# Designing a nanobody against an Imm35 domain protein

The site on this Actinomycetes target, an Immunity protein 35 domain-containing protein, poses a mixed chemical problem. Helical leucines lie among charged side chains, beside a polar loop with exposed backbone. A binder must cover the nonpolar surface while replacing the hydrogen bonds that polar groups otherwise make with water.

Target sequence: MLTEDEARGLVLKELAQPAREMNLDHAISRVETVSFGWVFYWCARQDIGRPAGRRPTLGGNGPFLVDRENGRLIRTATSKPVAQQITDYERRLRHEAHARNAAAKHAVQQ

Starting nanobody: QVQLVESGGGLVQAGGSLRLSCAASGITDDFNIMAWYRQDPGKQRALVARIIKDFLPSYDDSVKGRFTISRDNAKNTVHLQMNSLKPEDTAVYYCNAKDGVTNENYWGQGTQVTVSS

The two are predicted to dock like this:
């Protein structure tokens, strides 16, 4: 299993992309624990601690999902709610687990 | 079929160096975690070093600063550069790869490292 620090390292590597910056550093603003791992929210560094209701410097930034078991890193789309994308990934994991169990039962029965 | 083939083990004097290599075949983009383990007689395999993707390594404290893990994703090859070797580094070393879809662990057959004083 990954540690949270390892997952943070994966996200920070992705945030280091210089081609999209408007002379802004990116920073992780919040981390949530979920069933499969973590959700990493991020923003422009100057927006860390910005009061609610103030306009952020960078908009339209989806959080990253990191799976603790396999190290998958998923950048969420801004076109869907984050909660739906978390649920979609949980459904993918259940499908993969069912496929594993079906394959294991078949191998035993032969 | 996933296959891992280790190479680079052997006999070396203390203070010397070895480079272990692991050629992986049959792996997919969901193999994000690869590692080197060691096994002493009568003990469970112990993690020596692990790499996530091709850039995020971690090490057992006993090898930090002496060993370096690296991965070439284009060739699906993992290396362990072992420097400043000590007699206590003597063990069988195993390559490990984890399938992110099935959570199955795949192992090589092992390569012996022997460090003489």
């Amino acid at each position: 299993m990954l540690t949270e620090d390892e997952a943070r390292g994966l996200v920070l590597k992705e945030l280091a992309q210089p081609a999209r910056e408007m002379n802004l550093d990116h920073a992780i603003s919040r981390v949530e624990t979920v069933s499969f791992g973590w959700v990493f929210y991020w923003c422009a560094r100057q927006d860390i601690g910005r009061p609610a209701g103030r306009r952020p410097t960078l908009g339209g930034n989806g959080p990253f999902l990191v799976d603790r078991e396999n190290g998958r890193l998923i950048r969420t789309a801004t076109s869907k709610p984050v909660a739906q994308q978390i649920t979609d990934y949980e459904r993918r994991l259940r499908h993969e687990a069912h496929a594993r169990n079906a394959a294991a039962k078949h191998a035993v029965q032969q | 079929q996933v296959q891992l083939v280790e190479s680079g083990g052997g006999l070396v004097q203390a203070g010397g160096s070895l480079r272990l290599s692991c050629a992986a075949s049959g792996i997919t983009d969901d193999f994000n975690i690869m590692a080197w383990y060691r096994q002493d007689p009568g003990k469970q395999r112990a993690l020596v070093a692990r790499i996530i993707k091709d850039f995020l390594p971690s090490y057992d404290d006993s090898v930090k600063g002496r060993f370096t893990i690296s991965r070439d994703n284009a060739k699906n090859t993992v290396h362990l550069q072992m420097n400043s070797l000590k007699p206590e580094d003597t063990a069988v070393y195993y390559c490990n790869a984890k399938d992110g879809v099935t959570n199955e662990n795949y192992w090589g057959q092992g390569t012996q490292v022997t460090v003489s004083s």

All structures and binding effects here are model predictions, and experiments might show something different. Numbering is sequential along each chain, without an antibody scheme. Target residues are labelled as such, and all others belong to the nanobody. Each round modifies the working design, the best so far, and is compared with it.

## Contacts across the three CDRs

Round 1 makes Asn32Leu + Phe55Trp + Val101Ser + Thr102Asn. In CDR1, Asn32 hydrogen-bonds to the backbone of target Asn70 and rests against target Gly71. In CDR2, Phe55 covers target Leu10 and Lys13. In CDR3, Val101 touches target Glu96, Thr102 touches target Arg100, and both make backbone hydrogen bonds to that arginine. Computed binding goes down sharply. No reliable pose emerges, so the loss cannot be traced to one substitution.

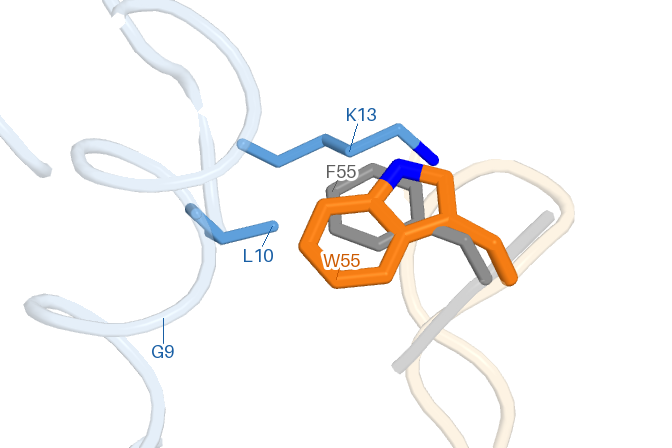
Phe55Trp is shown with the old side chain gray, the new one orange, and target Gly9, Leu10 and Lys13 blue. These views use one predicted model apiece and draw its polar contacts as dashes; a bond that most other predictions lack is treated as absent in the text.

Round 2 tries Asp30Met + Asn32Thr + Ile52Phe + Leu56Ile. Near Asn32 and its loop contact, Asp30 forms a salt bridge with target Arg72. In CDR2, Ile52 contacts target Leu2, Glu6 and Leu10, and Leu56 lies along target Glu6, Gly9 and Leu10. The variant is far inferior by the score. Its placement is uncertain, though a lost charge pair or crowding at position 52 could contribute.

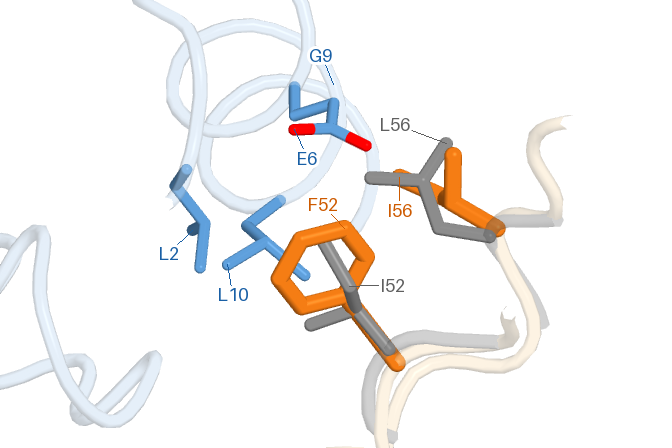
Leu56Ile + Ile52Phe are overlaid on the earlier pose, with target Leu2, Glu6, Gly9 and Leu10.

Round 3 combines Lys53Arg + Val101Ser + Thr102Asp + Glu104Ala. Lys53 in CDR2 grazes target Leu10 and Gly71, Val101 and Thr102 bond to target Arg100, and Glu104 in CDR3 has no steady partner. The set is predicted to improve binding and becomes the working design. Arg53 also brushes target Leu73, Ser101 makes a backbone hydrogen bond to target Arg72, and Asp102 keeps the one to target Arg100. Ala104 stays free, while Lys98 loses its bond to the backbone of target Glu69. An acid near the target's arginines may help, but no substitution is isolated.

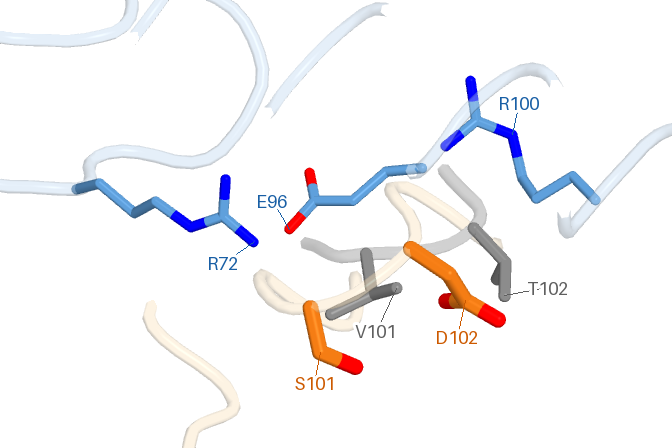
Val101Ser + Thr102Asp appear with target Arg72, Glu96 and Arg100.

## CDR2 and the N-terminal helix

Round 4 introduces Leu56Met + Asp99Ser. Leu56 now touches target Glu6 and Leu10, while Asp99 in CDR3 makes no lasting contact. Computed binding goes up, and both substitutions are carried forward. Met56 also reaches target Gly9, Arg53 settles against target Leu10, and Asn103 meets target Asn70, although Asp102 loses its backbone bond. These scattered changes suggest that the loops settle differently.

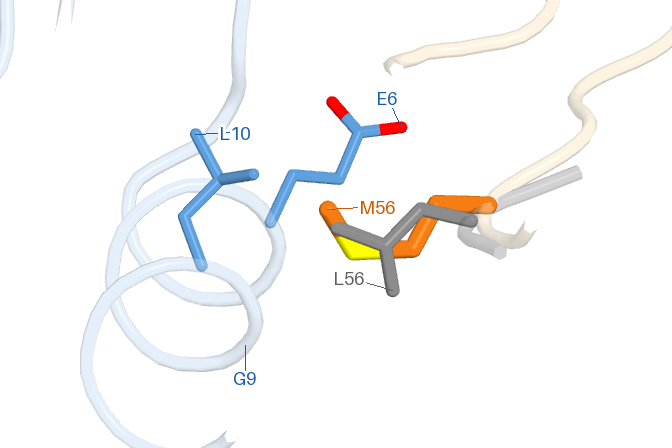
Leu56Met is drawn beside target Glu6, Gly9 and Leu10.

Round 5 makes Ile52Trp + Phe55Val, replacing two residues that share target Leu10. The pair is predicted to destabilize the complex severely, and no dependable pose results. Tryptophan may be too bulky at 52, or valine too short at 55.

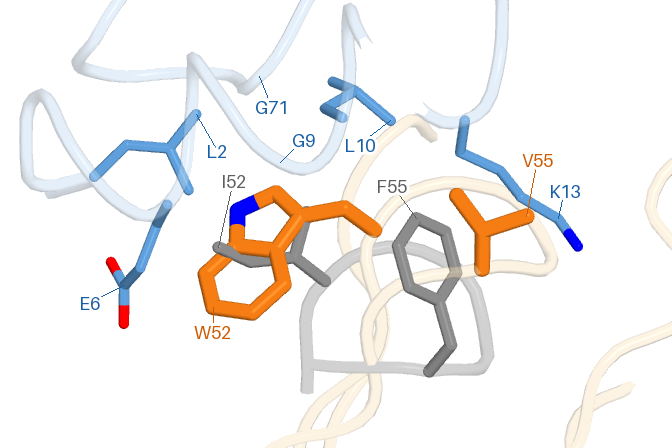
Ile52Trp + Phe55Val appear with target Leu2, Glu6, Gly9, Leu10, Lys13 and Gly71.

## The polar loop and the helix face

Round 6 tests Asn32Tyr alone, at the residue bonded to the backbone of target Asn70. It is predicted to impair binding greatly. Tyr32 lies against target Gly71 and Arg72 but lacks the hydrogen bond, which the ring's contacts apparently cannot replace.

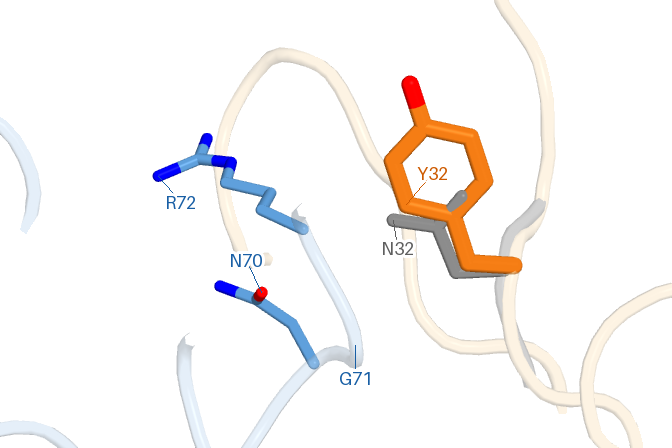
Asn32Tyr is shown with target Asn70, Gly71 and Arg72.

Round 7, Phe55Ala, replaces the ring lying over target Leu10 and Lys13. Computed binding falls steeply. Ala55 only skims target Lys13, suggesting that covering the leucine and the lysine's hydrocarbon stem matters.

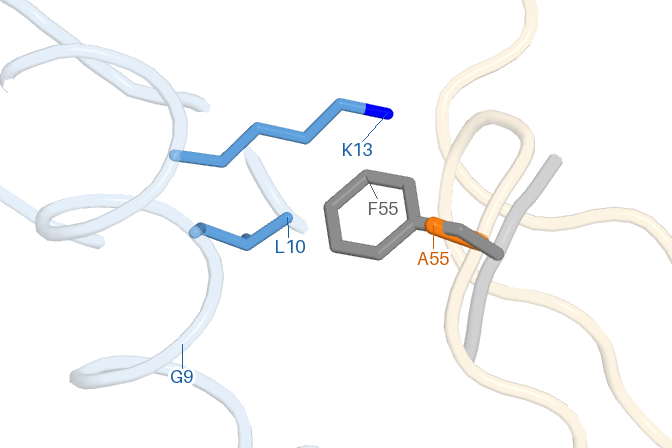
Phe55Ala appears beside target Gly9, Leu10 and Lys13.

Round 8 pairs Phe55His + Asp102Phe, changing that same ring and an acid loosely touching target Arg72, Glu96 and Arg100. This is expected to hurt badly. The variant cannot be placed with confidence, but histidine may be too polar for the leucine patch, and phenylalanine may suit its charged surroundings poorly.

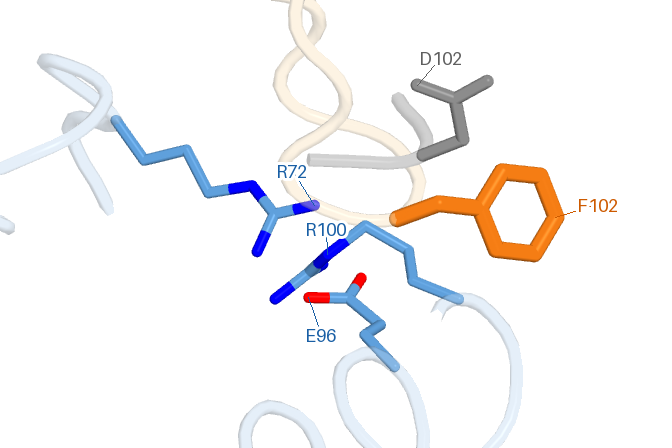
Asp102Phe is overlaid on the earlier pose, near target Arg72, Glu96 and Arg100.

Round 9 applies Asn32Leu + Asp102Thr to the loop-bonding amide and the same loosely held acid. By the score, the result is far inferior. Leu32 contacts target Arg72 instead of target Asn70 and Gly71, while Thr102 keeps the aspartate's faint contacts. As with tyrosine, the missing hydrogen bond at 32 is the likely cause.

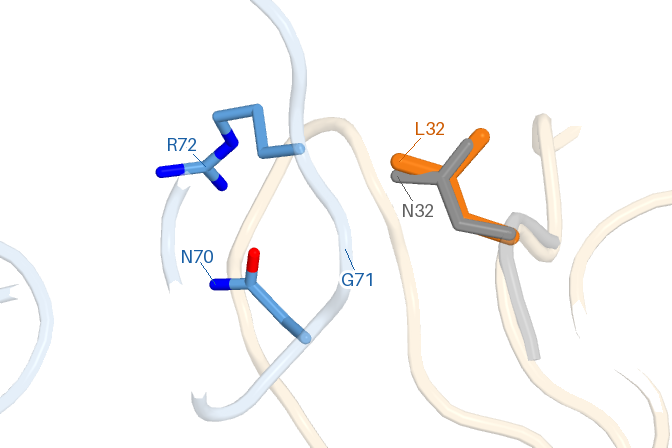
Asn32Leu is drawn with target Asn70, Gly71 and Arg72.

## CDR3 and CDR2 around the polar loop

Round 10 makes Ser101Phe + Asp102Glu. Both old residues lightly touch target Arg72 and Glu96, with Ser101 also near target Arg92 and Asp102 near target Arg100. Computed binding goes down. Phe101 merely grazes target Glu96, Glu102 makes a backbone bond to target Arg100, and Lys98 gains a hydrogen bond and salt bridge with target Glu69. However, Asn103 loses its hold on target Asn70 and Arg100, which may outweigh those gains.

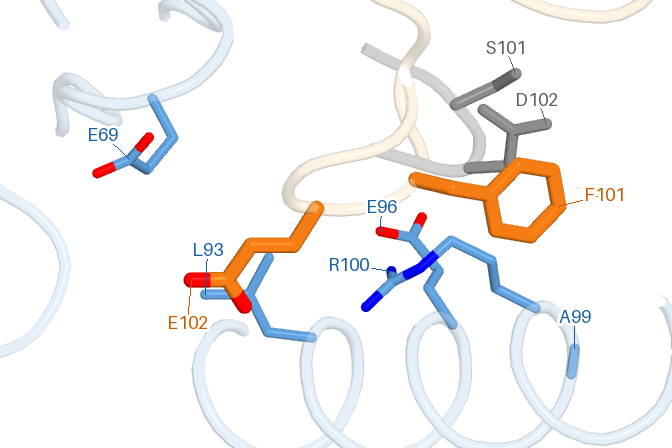
Ser101Phe + Asp102Glu are shown with the old binder laid onto the new pose, near target Glu69, Leu93, Glu96, Ala99 and Arg100.

Round 11 tries Arg53Pro + Met56Leu. Arg53 leans on target Leu10 and hydrogen-bonds to the backbone of target Gly71, while Met56 spans target Glu6, Gly9 and Leu10. The combination is predicted to impair binding severely and gives no trustworthy pose. Proline cannot donate a hydrogen bond and restricts the backbone, so it may distort CDR2.

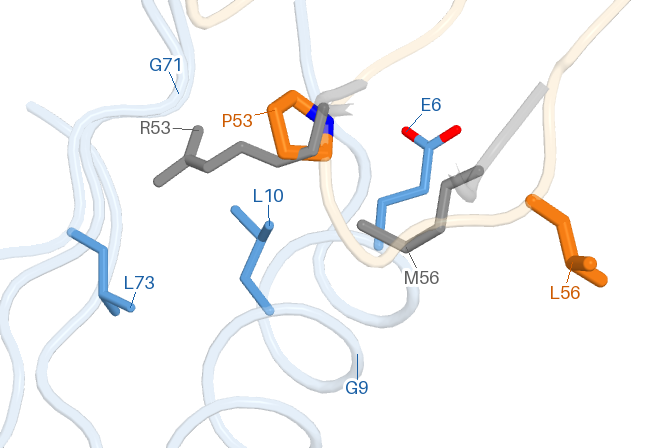
Met56Leu + Arg53Pro are overlaid on the earlier pose, with target Glu6, Gly9, Leu10, Gly71 and Leu73.

Round 12 brings Asn32Thr + Asp102Ser to the residue bonded to target Asn70 and the acid near the target's arginines. Computed binding is about level, and the working design stays. Thr32 preserves both the hydrogen bond and the contact with target Gly71, while Ser102 remains peripheral. Ser101 gains a backbone bond to target Arg92 and Asn103 meets target Arg72, but Ile33 leaves target Leu2. A small hydroxyl side chain can apparently stand in for the amide at 32.

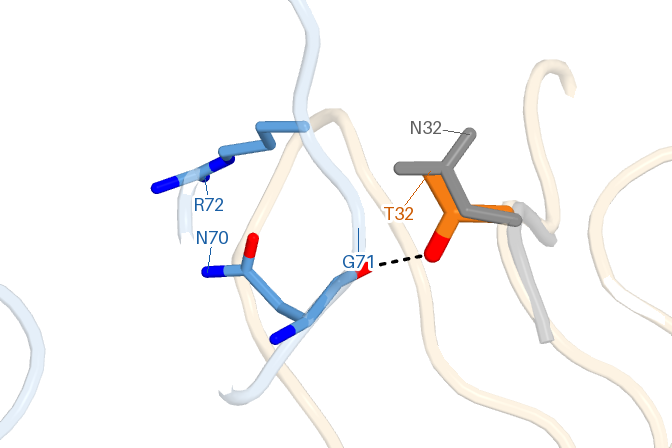
Asn32Thr appears with target Asn70, Gly71 and Arg72.

Round 13 tests Gly100Ala at a CDR3 residue making a backbone hydrogen bond to target Arg72. Predicted binding is essentially unchanged, and glycine is retained. Ala100 makes the same bond, so there seems to be room for a methyl group but little use for it.

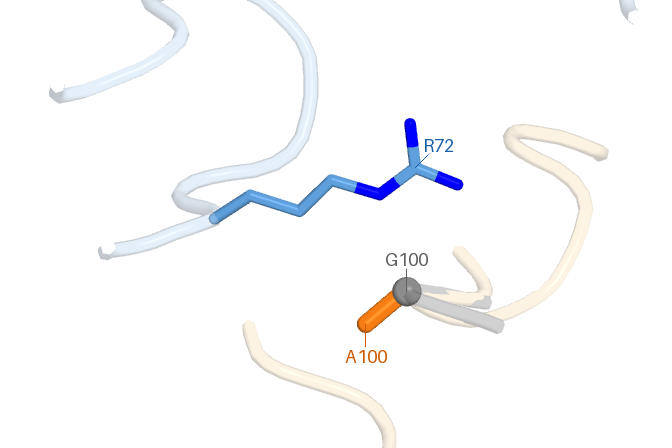
Gly100Ala is shown next to target Arg72.

## The interface rim and the helix face

Round 14 makes Phe31Leu in CDR1, where the ring has no steady target contact. The substitution is predicted to stabilize the complex and joins the working design. Leu31 has no steady contact either, while Lys98 trades its contact with target Asn70 for a bond to the backbone of target Glu69. The contacts do not clearly explain the gain, which may come from loop shape.

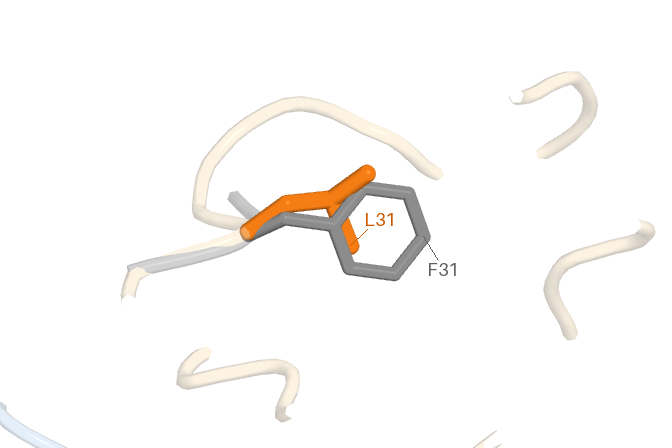
Phe31Leu is shown with no target residue close enough to draw.

Round 15 combines Phe55Trp + Ala104Asp. Phe55 covers target Leu10 and Lys13, and Ala104 just reaches target Arg100. The pair is expected neither to help nor to hurt appreciably, and is not kept. Trp55 extends to target Gly9 as Met56 withdraws from it, Asp104 rests against target Arg100, and Ser101 gains a backbone bond to target Arg72. The larger ring seems tolerated, perhaps only redistributing contact along the helix.

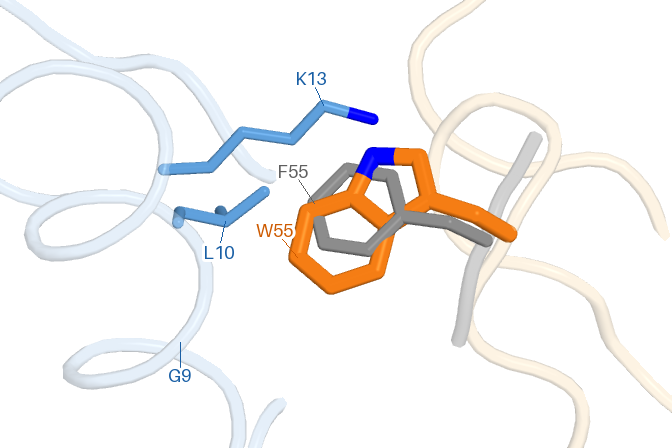
Phe55Trp is drawn with target Gly9, Leu10 and Lys13.

Round 16 tests Met56Leu alone, where methionine spans target Glu6, Gly9 and Leu10. Computed binding holds roughly steady, and Met56 stays. Leu56 gives up only target Gly9, apparently at little cost. This points to proline as the problem in round 11, and cautions against crediting methionine alone in round 4.

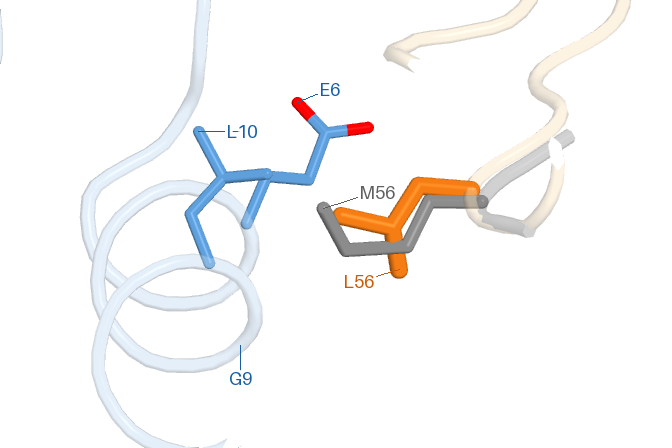
Met56Leu appears beside target Glu6, Gly9 and Leu10.

## The whole interface

The best design comes from round 14 and is far superior to the start by the score, with a confidently predicted interface. It carries Phe31Leu + Lys53Arg + Leu56Met + Asp99Ser + Val101Ser + Thr102Asp + Glu104Ala.

Final nanobody: QVQLVESGGGLVQAGGSLRLSCAASGITDDLNIMAWYRQDPGKQRALVARIIRDFMPSYDDSVKGRFTISRDNAKNTVHLQMNSLKPEDTAVYYCNAKSGSDNANYWGQGTQVTVSS

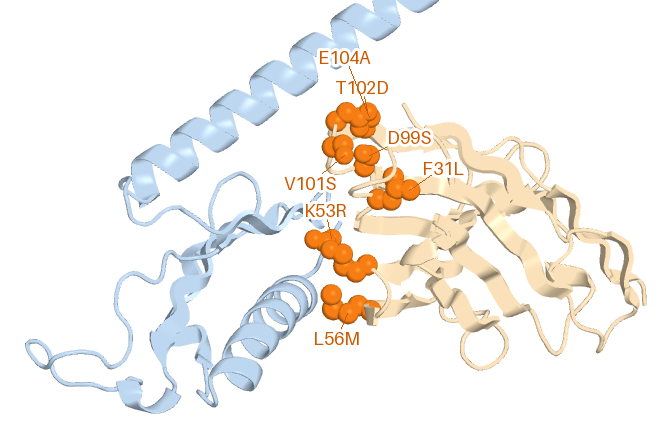
The final complex shows the target in pale blue and the nanobody in pale orange, with side chains that differ from the start as orange spheres.

The predictions favor a nonpolar CDR2 surface around target Leu10: isoleucine at 52, phenylalanine or tryptophan at 55, and methionine or leucine at 56. Charged residues border this patch, with Arg50 pairing with target Glu6, Asp54 with target Lys13, and Arg53 bonding to the backbone of target Gly71.

At the polar loop, they favor a small hydrogen-bonding residue at 32, asparagine or threonine. In CDR3, they favor small polar residues at 101 and 102 within a network that links Lys98 to target Glu69, Gly100 to target Arg72, and Asn103 to target Asn70, Glu96 and Arg100.

The clearest things to avoid are stripping the ring from 55 and losing the hydrogen bond at 32. Proline at 53 and aromatics at 52, 101 or 102 also look unfavorable, although each appears only alongside other substitutions.